Side-chain substitutions in a minibinder against a UspA domain-containing protein

The target was a UspA domain-containing protein from Actinomycetes.

Target sequence: MSVAVAVTDSPEGRTALDSAAAEARALDTGLLLINLTLHDLTDDEIPRDLEVTLINRSGRGDRDPVAAVIDELHDHAEVGRLVLGVRSRSRVGKVLLGSVAQRLILRSPVPVLTVRVNRSGA

Starting binder sequence: SNWRVFSVNGPGGPVELAVDENLNALLNPEYHEKYFEMYEELAEREDELTPDERIFLDIIADALDAAQ

The two are predicted to dock like this:
């Protein structure tokens, strides 16, 4: 069972990637890295000690990012978990209906691990 | 990491959630629509929540706020 991560263009994206990489290492498995940002990831951002399959948006920039992630999950039956980054909140705020995270949780065929940015550390 | 699993009663029956000490959460697709239905119910009675219900509300609210 391998690990997938969807990296969004948000402050939480790097935290999600680091967490997914750590989990893939702990499970001794590969990483499906689905880049949803508008730029290519640099070599320094891609773990070198893992088998990484990188999926960029190139040639598919007008495609719905949720549909893209779900299609990749169906195409990679070895993936048993999807990792997403979330921001830790101090208050309950208004819910954004149809957010990328909400839609991924609703449609994912595999468990979704939400990872919070830790505020207590440096 | 210590993971604990707990259940919160919702409109369609109990919904399980697994969390660790950092409130990272594993959301099972078996409950996917139920997570958001329960969020709405808990938010209506925010002043009357058990500690487990509070944790559930906070986790799903964070996921909804991730909005990208």
């Amino acid at each position: 069972m391998s690990v997938a991560v969807a990296v969004t263009d948000s402050p939480e994206g790097r935290t999600a990637l680091d967490s997914a990489a750590a989990e893939a290492r702990a499970l001794d498995t590969g990483l499906l890295l689905i880049n949803l940002t508008l730029h290519d990831l640099t070599d320094d951002e891609i773990p070198r000690d893992l088998e990484v399959t990188l999926i960029n948006r190139s040639g598919r920039g007008d495609r719905d990012p949720v549909a893209a992630v779900i299609d990749e999950l169906h195409d990679h039956a070895e993936v048993g978990r999807l990792v997403l980054g979330v921001r830790s909140r101090s208050r309950v705020g208004k819910v954004l209906l149809g957010s990328v995270a909400q839609r991924l949780i609703l449609r994912s065929p595999v468990p979704v691990l939400t990872v919070r940015v830790n505020r207590s550390g440096a | 990491s210590n993971w604990r699993v707990f259940s919160v009663n919702g409109p369609g029956g109990p919904v399980e959630l697994a969390v660790d000490e950092n409130l990272n959460a594993l959301l099972n697709p078996e409950y996917h629509e139920k997570y958001f239905e329960m969020y709405e119910e808990l938010a209506e009675r925010e002043d009357e929540l058990t500690p487990d219900e509070r944790i559930f509300l906070d986790i799903i609210a964070d996921a909804l706020d991730a909005a990208q």

All structures and binding outcomes described here were predicted by computation, and none was measured.

1. D58G, in the binder's second helix, was predicted to leave binding essentially unchanged. The aspartate had no steady partner on the target, and the glycine only grazed target R116, while binder D62 gained contact with target R87 and S88. The acidic side chain appeared dispensable, and the starting sequence remained the working design.

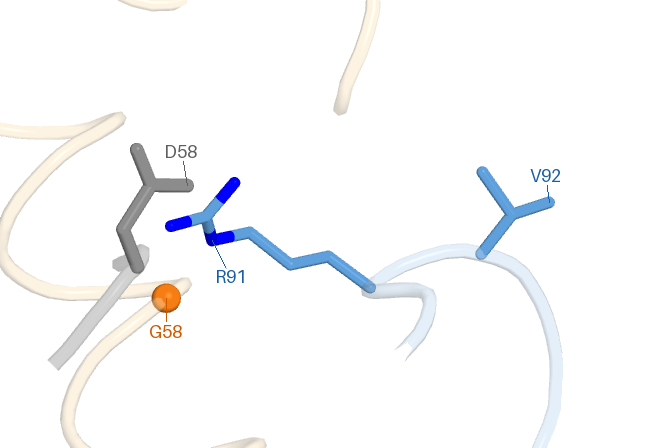
D58G is shown with target R91 and V92, the old side chain in gray, the new one in orange and target residues in blue. The close-ups each come from a single predicted structure, whose polar contacts are dashed; the description keeps to bonds found in a majority of the models.

2. L27F, in the binder's third strand, was predicted to strengthen binding. The leucine had rested against target I105 while its backbone hydrogen-bonded to that of target V112. Phenylalanine kept these interactions and also reached target T114, although binder H32 lost its packing against target L106. The broader ring probably covered the surface beside the paired strands more fully. This mutant became the working design.

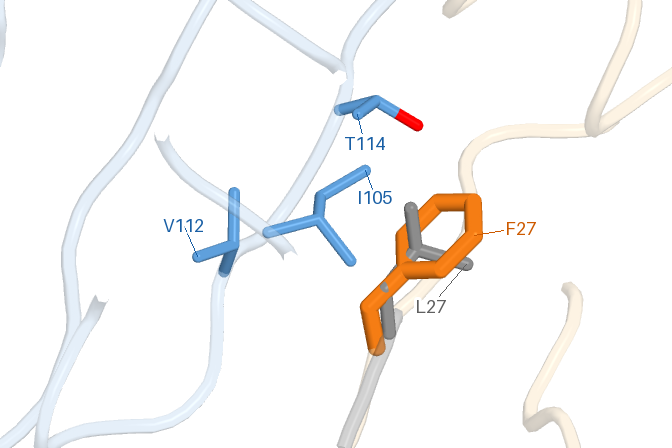
L27F is shown with target I105, V112 and T114.

3. With L23M, predicted binding stayed about the same. Both leucine and methionine lay against target R116 from this third-strand position, and the mutant added a hydrogen bond from its backbone to the same arginine. One flexible nonpolar chain seemed to serve as well as the other, and leucine was kept.

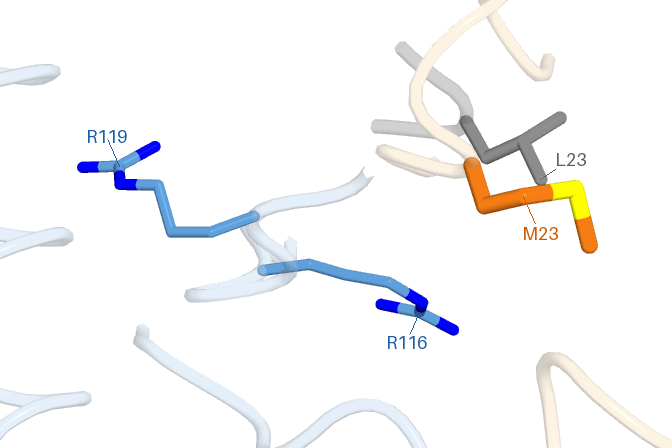
L23M appears beside target R116 and R119.

4. L23G made no appreciable difference to predicted binding. Removing the side chain reduced the packing against target R116 to a glancing contact. Together with the methionine result, this suggested that the side chain at binder position 23 contributed little, even though it lay at the interface. The substitution was not adopted.

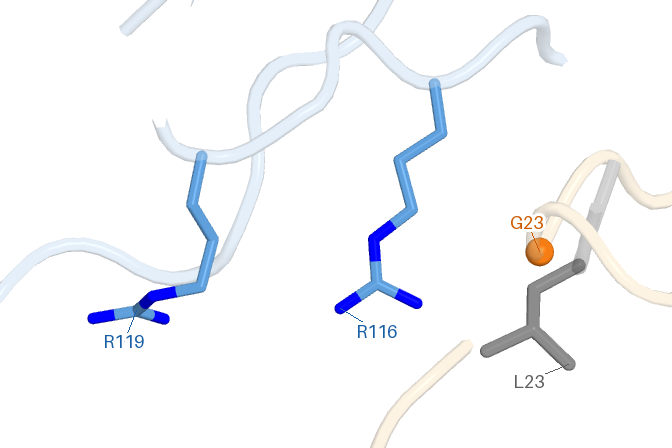
L23G appears beside target R116 and R119.

5. The double mutant H32Q/A63V was predicted to strengthen binding. In a binder loop, H32 had hydrogen-bonded to the backbone of target L106; glutamine bonded to the backbones of both L106 and S108 and leaned on L106. In the second helix, valine preserved the alanine's backbone hydrogen bond to target S99 and added packing against target A101, Q102 and I105. An amide suits exposed backbone groups, and a small branched side chain can fill space against a helix, so either substitution could have been responsible. Both entered the working design.

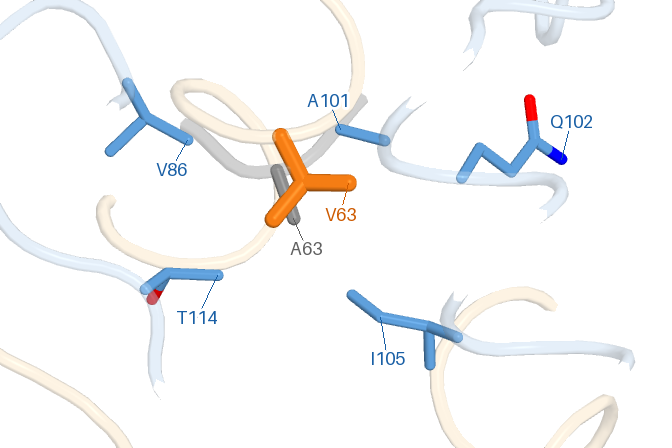
A63V is shown among target V86, A101, Q102, I105 and T114.

6. Y35Q/A61F, with a substitution in each binder helix, was predicted to weaken binding. Position 35 only brushed target I105 as either residue. A61 had contacted target V92, whereas phenylalanine lay against target R89, S90, R91 and V95. Target R91 also formed a salt bridge with binder E46, met binder L57 and came near the like charge of binder R54. Meanwhile, binder Q32 lost its hydrogen bonds to the target backbone. That loss and the repulsion may have outweighed the new packing, and the pair was set aside.

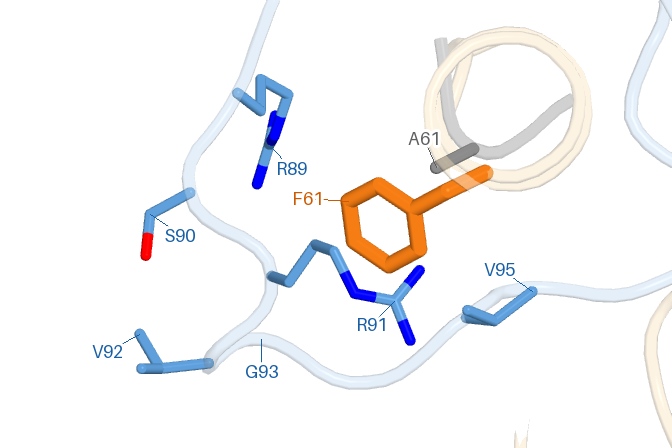
A61F is shown with target R89, S90, R91, V92, G93 and V95.

7. Q32W weakened predicted binding sharply. Tryptophan gave up the glutamine's hydrogen bonds to the backbones of target L106 and S108 and settled against target Q102, I105 and L106. Binder F36 lost its contacts with exactly those residues. The bulky indole thus seemed to displace an existing aromatic contact while sacrificing a polar one. The working design kept glutamine.

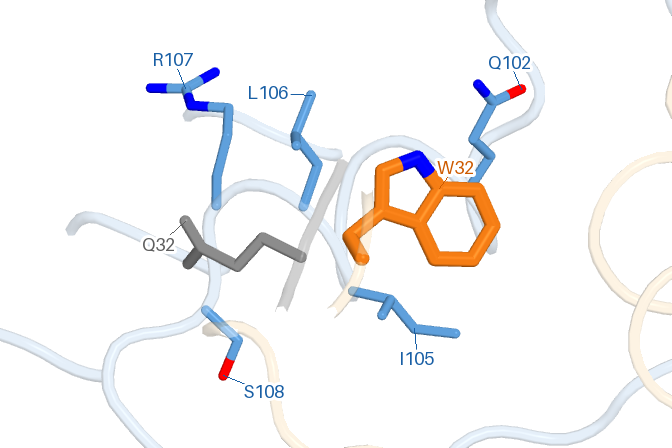
Q32W is shown with target Q102, I105, L106, R107 and S108.

8. In the binder's first strand, W3Y was predicted to be neutral for binding. Tyrosine rested on target L113 as tryptophan had, suggesting that either aromatic ring offered enough surface for this leucine. Tryptophan stayed in place.

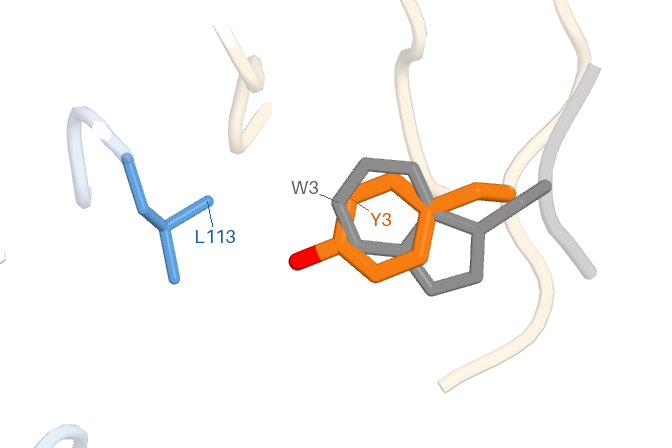
W3Y appears next to target L113.

9. A25K/E40D was predicted to weaken binding greatly. Position 25, in the third strand, kept its backbone hydrogen bonding to target T114, and position 40, in the first helix, had no lasting target contact before or after. Elsewhere, binder V63 lost its hydrogen bond to target S99 and its packing against A101 and Q102. A long, charged lysine might have crowded the second helix away from the target, but its effect was not separated from that of E40D. Neither was retained.

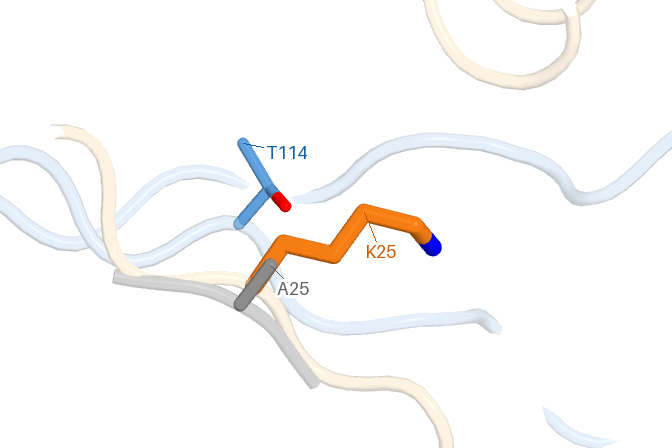
A25K appears next to target T114.

10. For L26P/E33Q, the prediction was a severe weakening of binding. Binder L26 had packed against target R81, P111 and L113, and E33, in the first helix, against target L106. The mutant could not be placed reliably on the target, so its contacts were unknown. Proline lacks a backbone amide hydrogen and fits poorly in strands, making it the likelier cause, though an unproven one. The working design was unchanged.

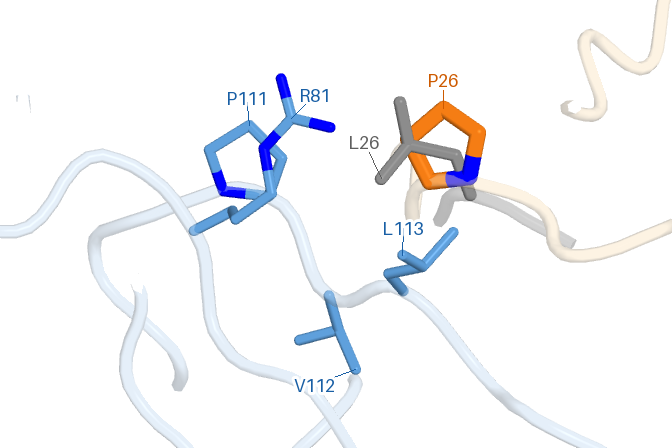
L26P is shown with target R81, P111, V112 and L113.

11. Y35V/D65E was predicted to weaken binding and was not carried forward. Valine lost the tyrosine's marginal contact with target I105. In the binder's C-terminal loop, aspartate had skimmed target K94, and the longer glutamate skimmed R89 and S90 as well. Binder Q32 gained packing against target I105. These small differences did not explain the outcome.

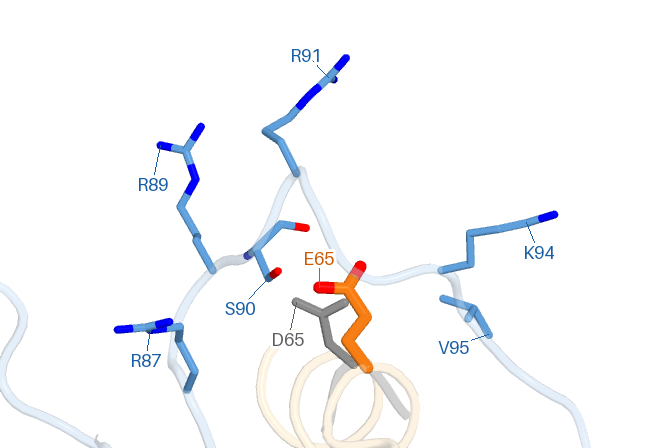
D65E is shown with target R87, R89, S90, R91, K94 and V95.

12. At the end of the second helix, L64M was predicted to strengthen binding. Leucine had contacted target Q102, while methionine spanned both Q102 and V95. Its longer, unbranched chain probably reached the nonpolar valine more easily. In addition, the backbones of binder L23 and A67 gained hydrogen bonds to target R116 and R87, respectively, and binder Q68 met target V86. The substitution joined the working design.

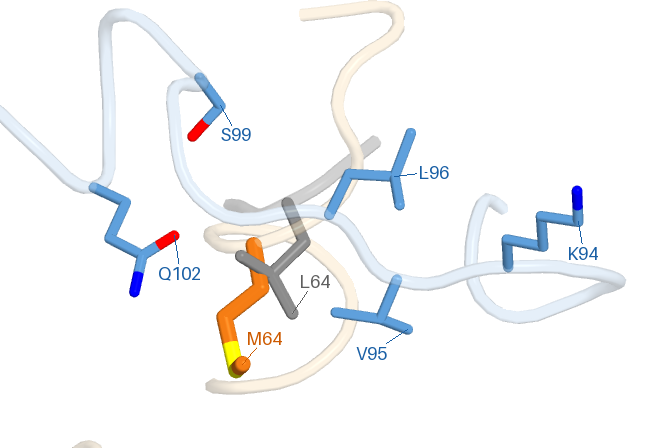
L64M is shown among target K94, V95, L96, S99 and Q102.

13. M64N weakened predicted binding. Asparagine still touched target V95 but no longer packed against Q102, and binder A67 lost its backbone hydrogen bond to target R87. Like leucine before it, this shorter residue failed to bridge the target's loop and helix, and its polar amide was probably a poorer match for valine. Methionine was retained.

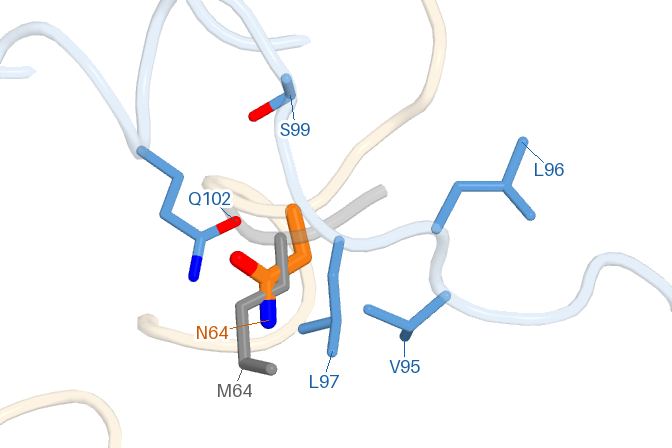
M64N is shown among target V95, L96, L97, S99 and Q102.

14. F36A/I59W was predicted to weaken binding markedly. Alanine in the first helix lost all the packing that F36 had made against target Q102, I105 and L106. In the second helix, I59 had scarcely reached target R116, whereas tryptophan lay on target V95. The binder shifted on the target, and despite new contacts from its Q32 and D62, it lost the salt bridge from D62 to target R116 and the backbone hydrogen bonds made by L23 and V63. Removing one ring, adding another, or both could have caused the shift. Neither substitution was kept.

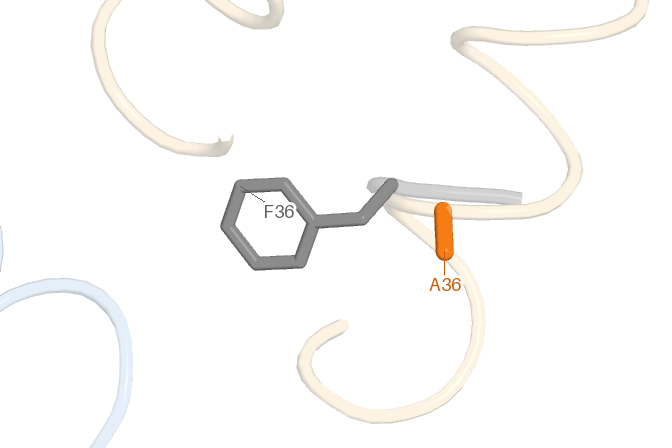
F36A is shown with the old binder laid onto the new pose and no target residue near enough to be drawn.

15. Combined in the third strand, L23G/F27L was predicted to weaken binding. Glycine lost the backbone hydrogen bond and most of the contact with target R116, and leucine no longer reached target T114. Binder A67 and Q68 also let go of target R87. Because L23G alone had been neutral in an earlier working design, whereas L27F had helped, removal of the ring was the more probable cause. The pair was not adopted.

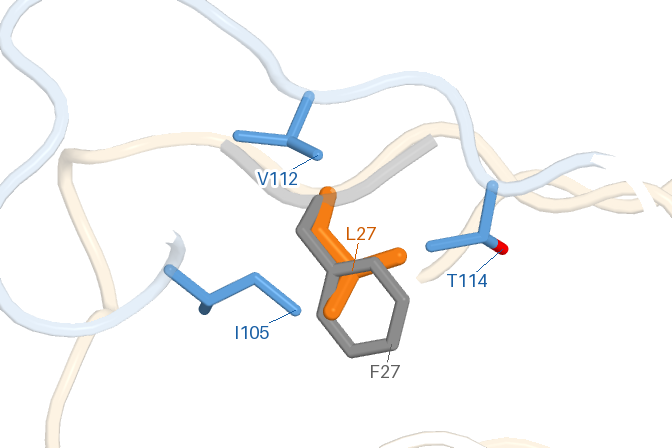
F27L is shown with target I105, V112 and T114.

16. A25L brought a large predicted weakening of binding. Leucine maintained the backbone pairing with target T114 but lost the alanine's additional hydrogen bond to that residue. Binder L23 and A67 lost their backbone hydrogen bonds to target R116 and R87, although binder F27 and E33 gained packing against target V112 and L106. Considered with the lysine-containing mutant, this suggested that position 25 had little room for a larger side chain. Alanine remained.

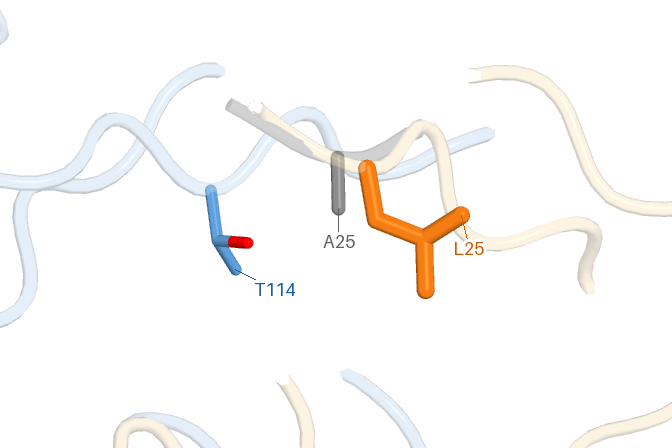
A25L appears next to target T114.

17. Near the binder's C terminus, A67L left predicted binding much as it was. The alanine's backbone hydrogen bond to target R87 gave way to a faint contact between leucine and that arginine. The bond therefore seemed to matter little, and its loss in other mutants was unlikely to account for their outcomes by itself. The substitution was not taken forward.

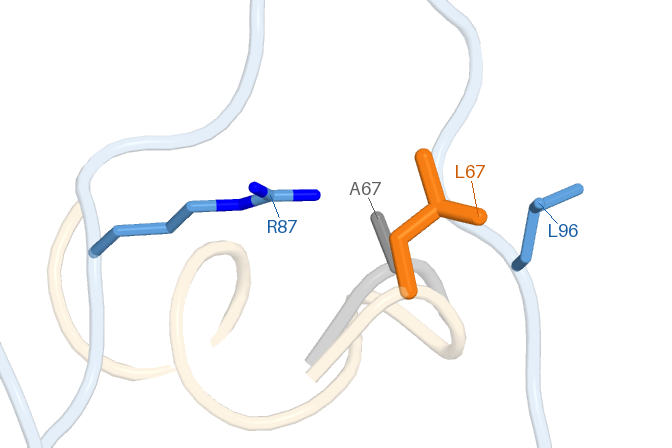
A67L appears beside target R87 and L96.

18. N24Q, in the third strand, was predicted to weaken binding. Both amides packed against target V115, but only asparagine hydrogen-bonded to the backbone of target R116. The bond from binder A67 to target R87 also disappeared. Glutamine's extra methylene probably carried its amide out of position for the target backbone, and asparagine was kept.

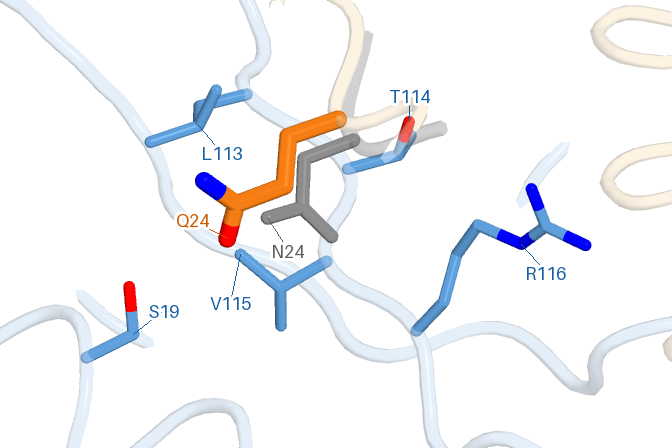
N24Q is shown with target S19, L113, T114, V115 and R116.

The best design overall was mutant 12, which carried L27F/H32Q/A63V/L64M relative to the start. It was predicted to bind far more strongly than the starting design, and its interface was modelled with confidence.

Final binder sequence: SNWRVFSVNGPGGPVELAVDENLNALFNPEYQEKYFEMYEELAEREDELTPDERIFLDIIADVMDAAQ

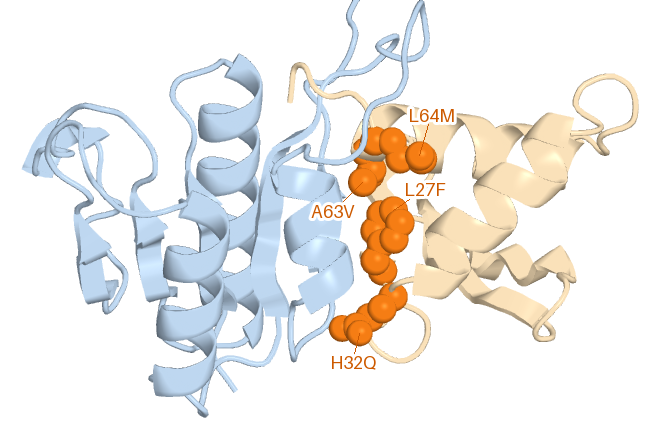
The whole final complex is shown with the target in pale blue, the binder in pale orange and the side chains that differ from the start as orange spheres.

The predictions favored a binder whose third strand paired with the target backbone at V112 and T114. Along that binder strand, they preferred a short amide at 24 to reach the backbone of target R116, a small residue at 25, and an aromatic ring at 27 to cover target I105 and T114. Binder L26 supplied packing against target R81, P111 and L113.

Against the target helix around Q102, I105 and L106, the favored arrangement combined a hydrogen-bonding glutamine at binder position 32, phenylalanine at 36 and valine at 63, although the separate contributions of the last two were not isolated. A long, flexible, nonpolar methionine at 64 linked target V95 and Q102, and binder D62 provided a salt bridge to target R116. Binder positions 3, 23, 58 and 67 tolerated the single substitutions tried, without predicted gain.

The predictions argued against bulk at binder positions 25 and 32, a longer amide at 24 and a short polar residue at 64. On the less direct evidence of double mutants, they also disfavored proline in the pairing strand, loss of the ring at 36, large aromatics at 59 or 61, and the Y35V/D65E pair. Added packing tended to be favored where it left the strand pairing and the contacts with the target helix largely intact.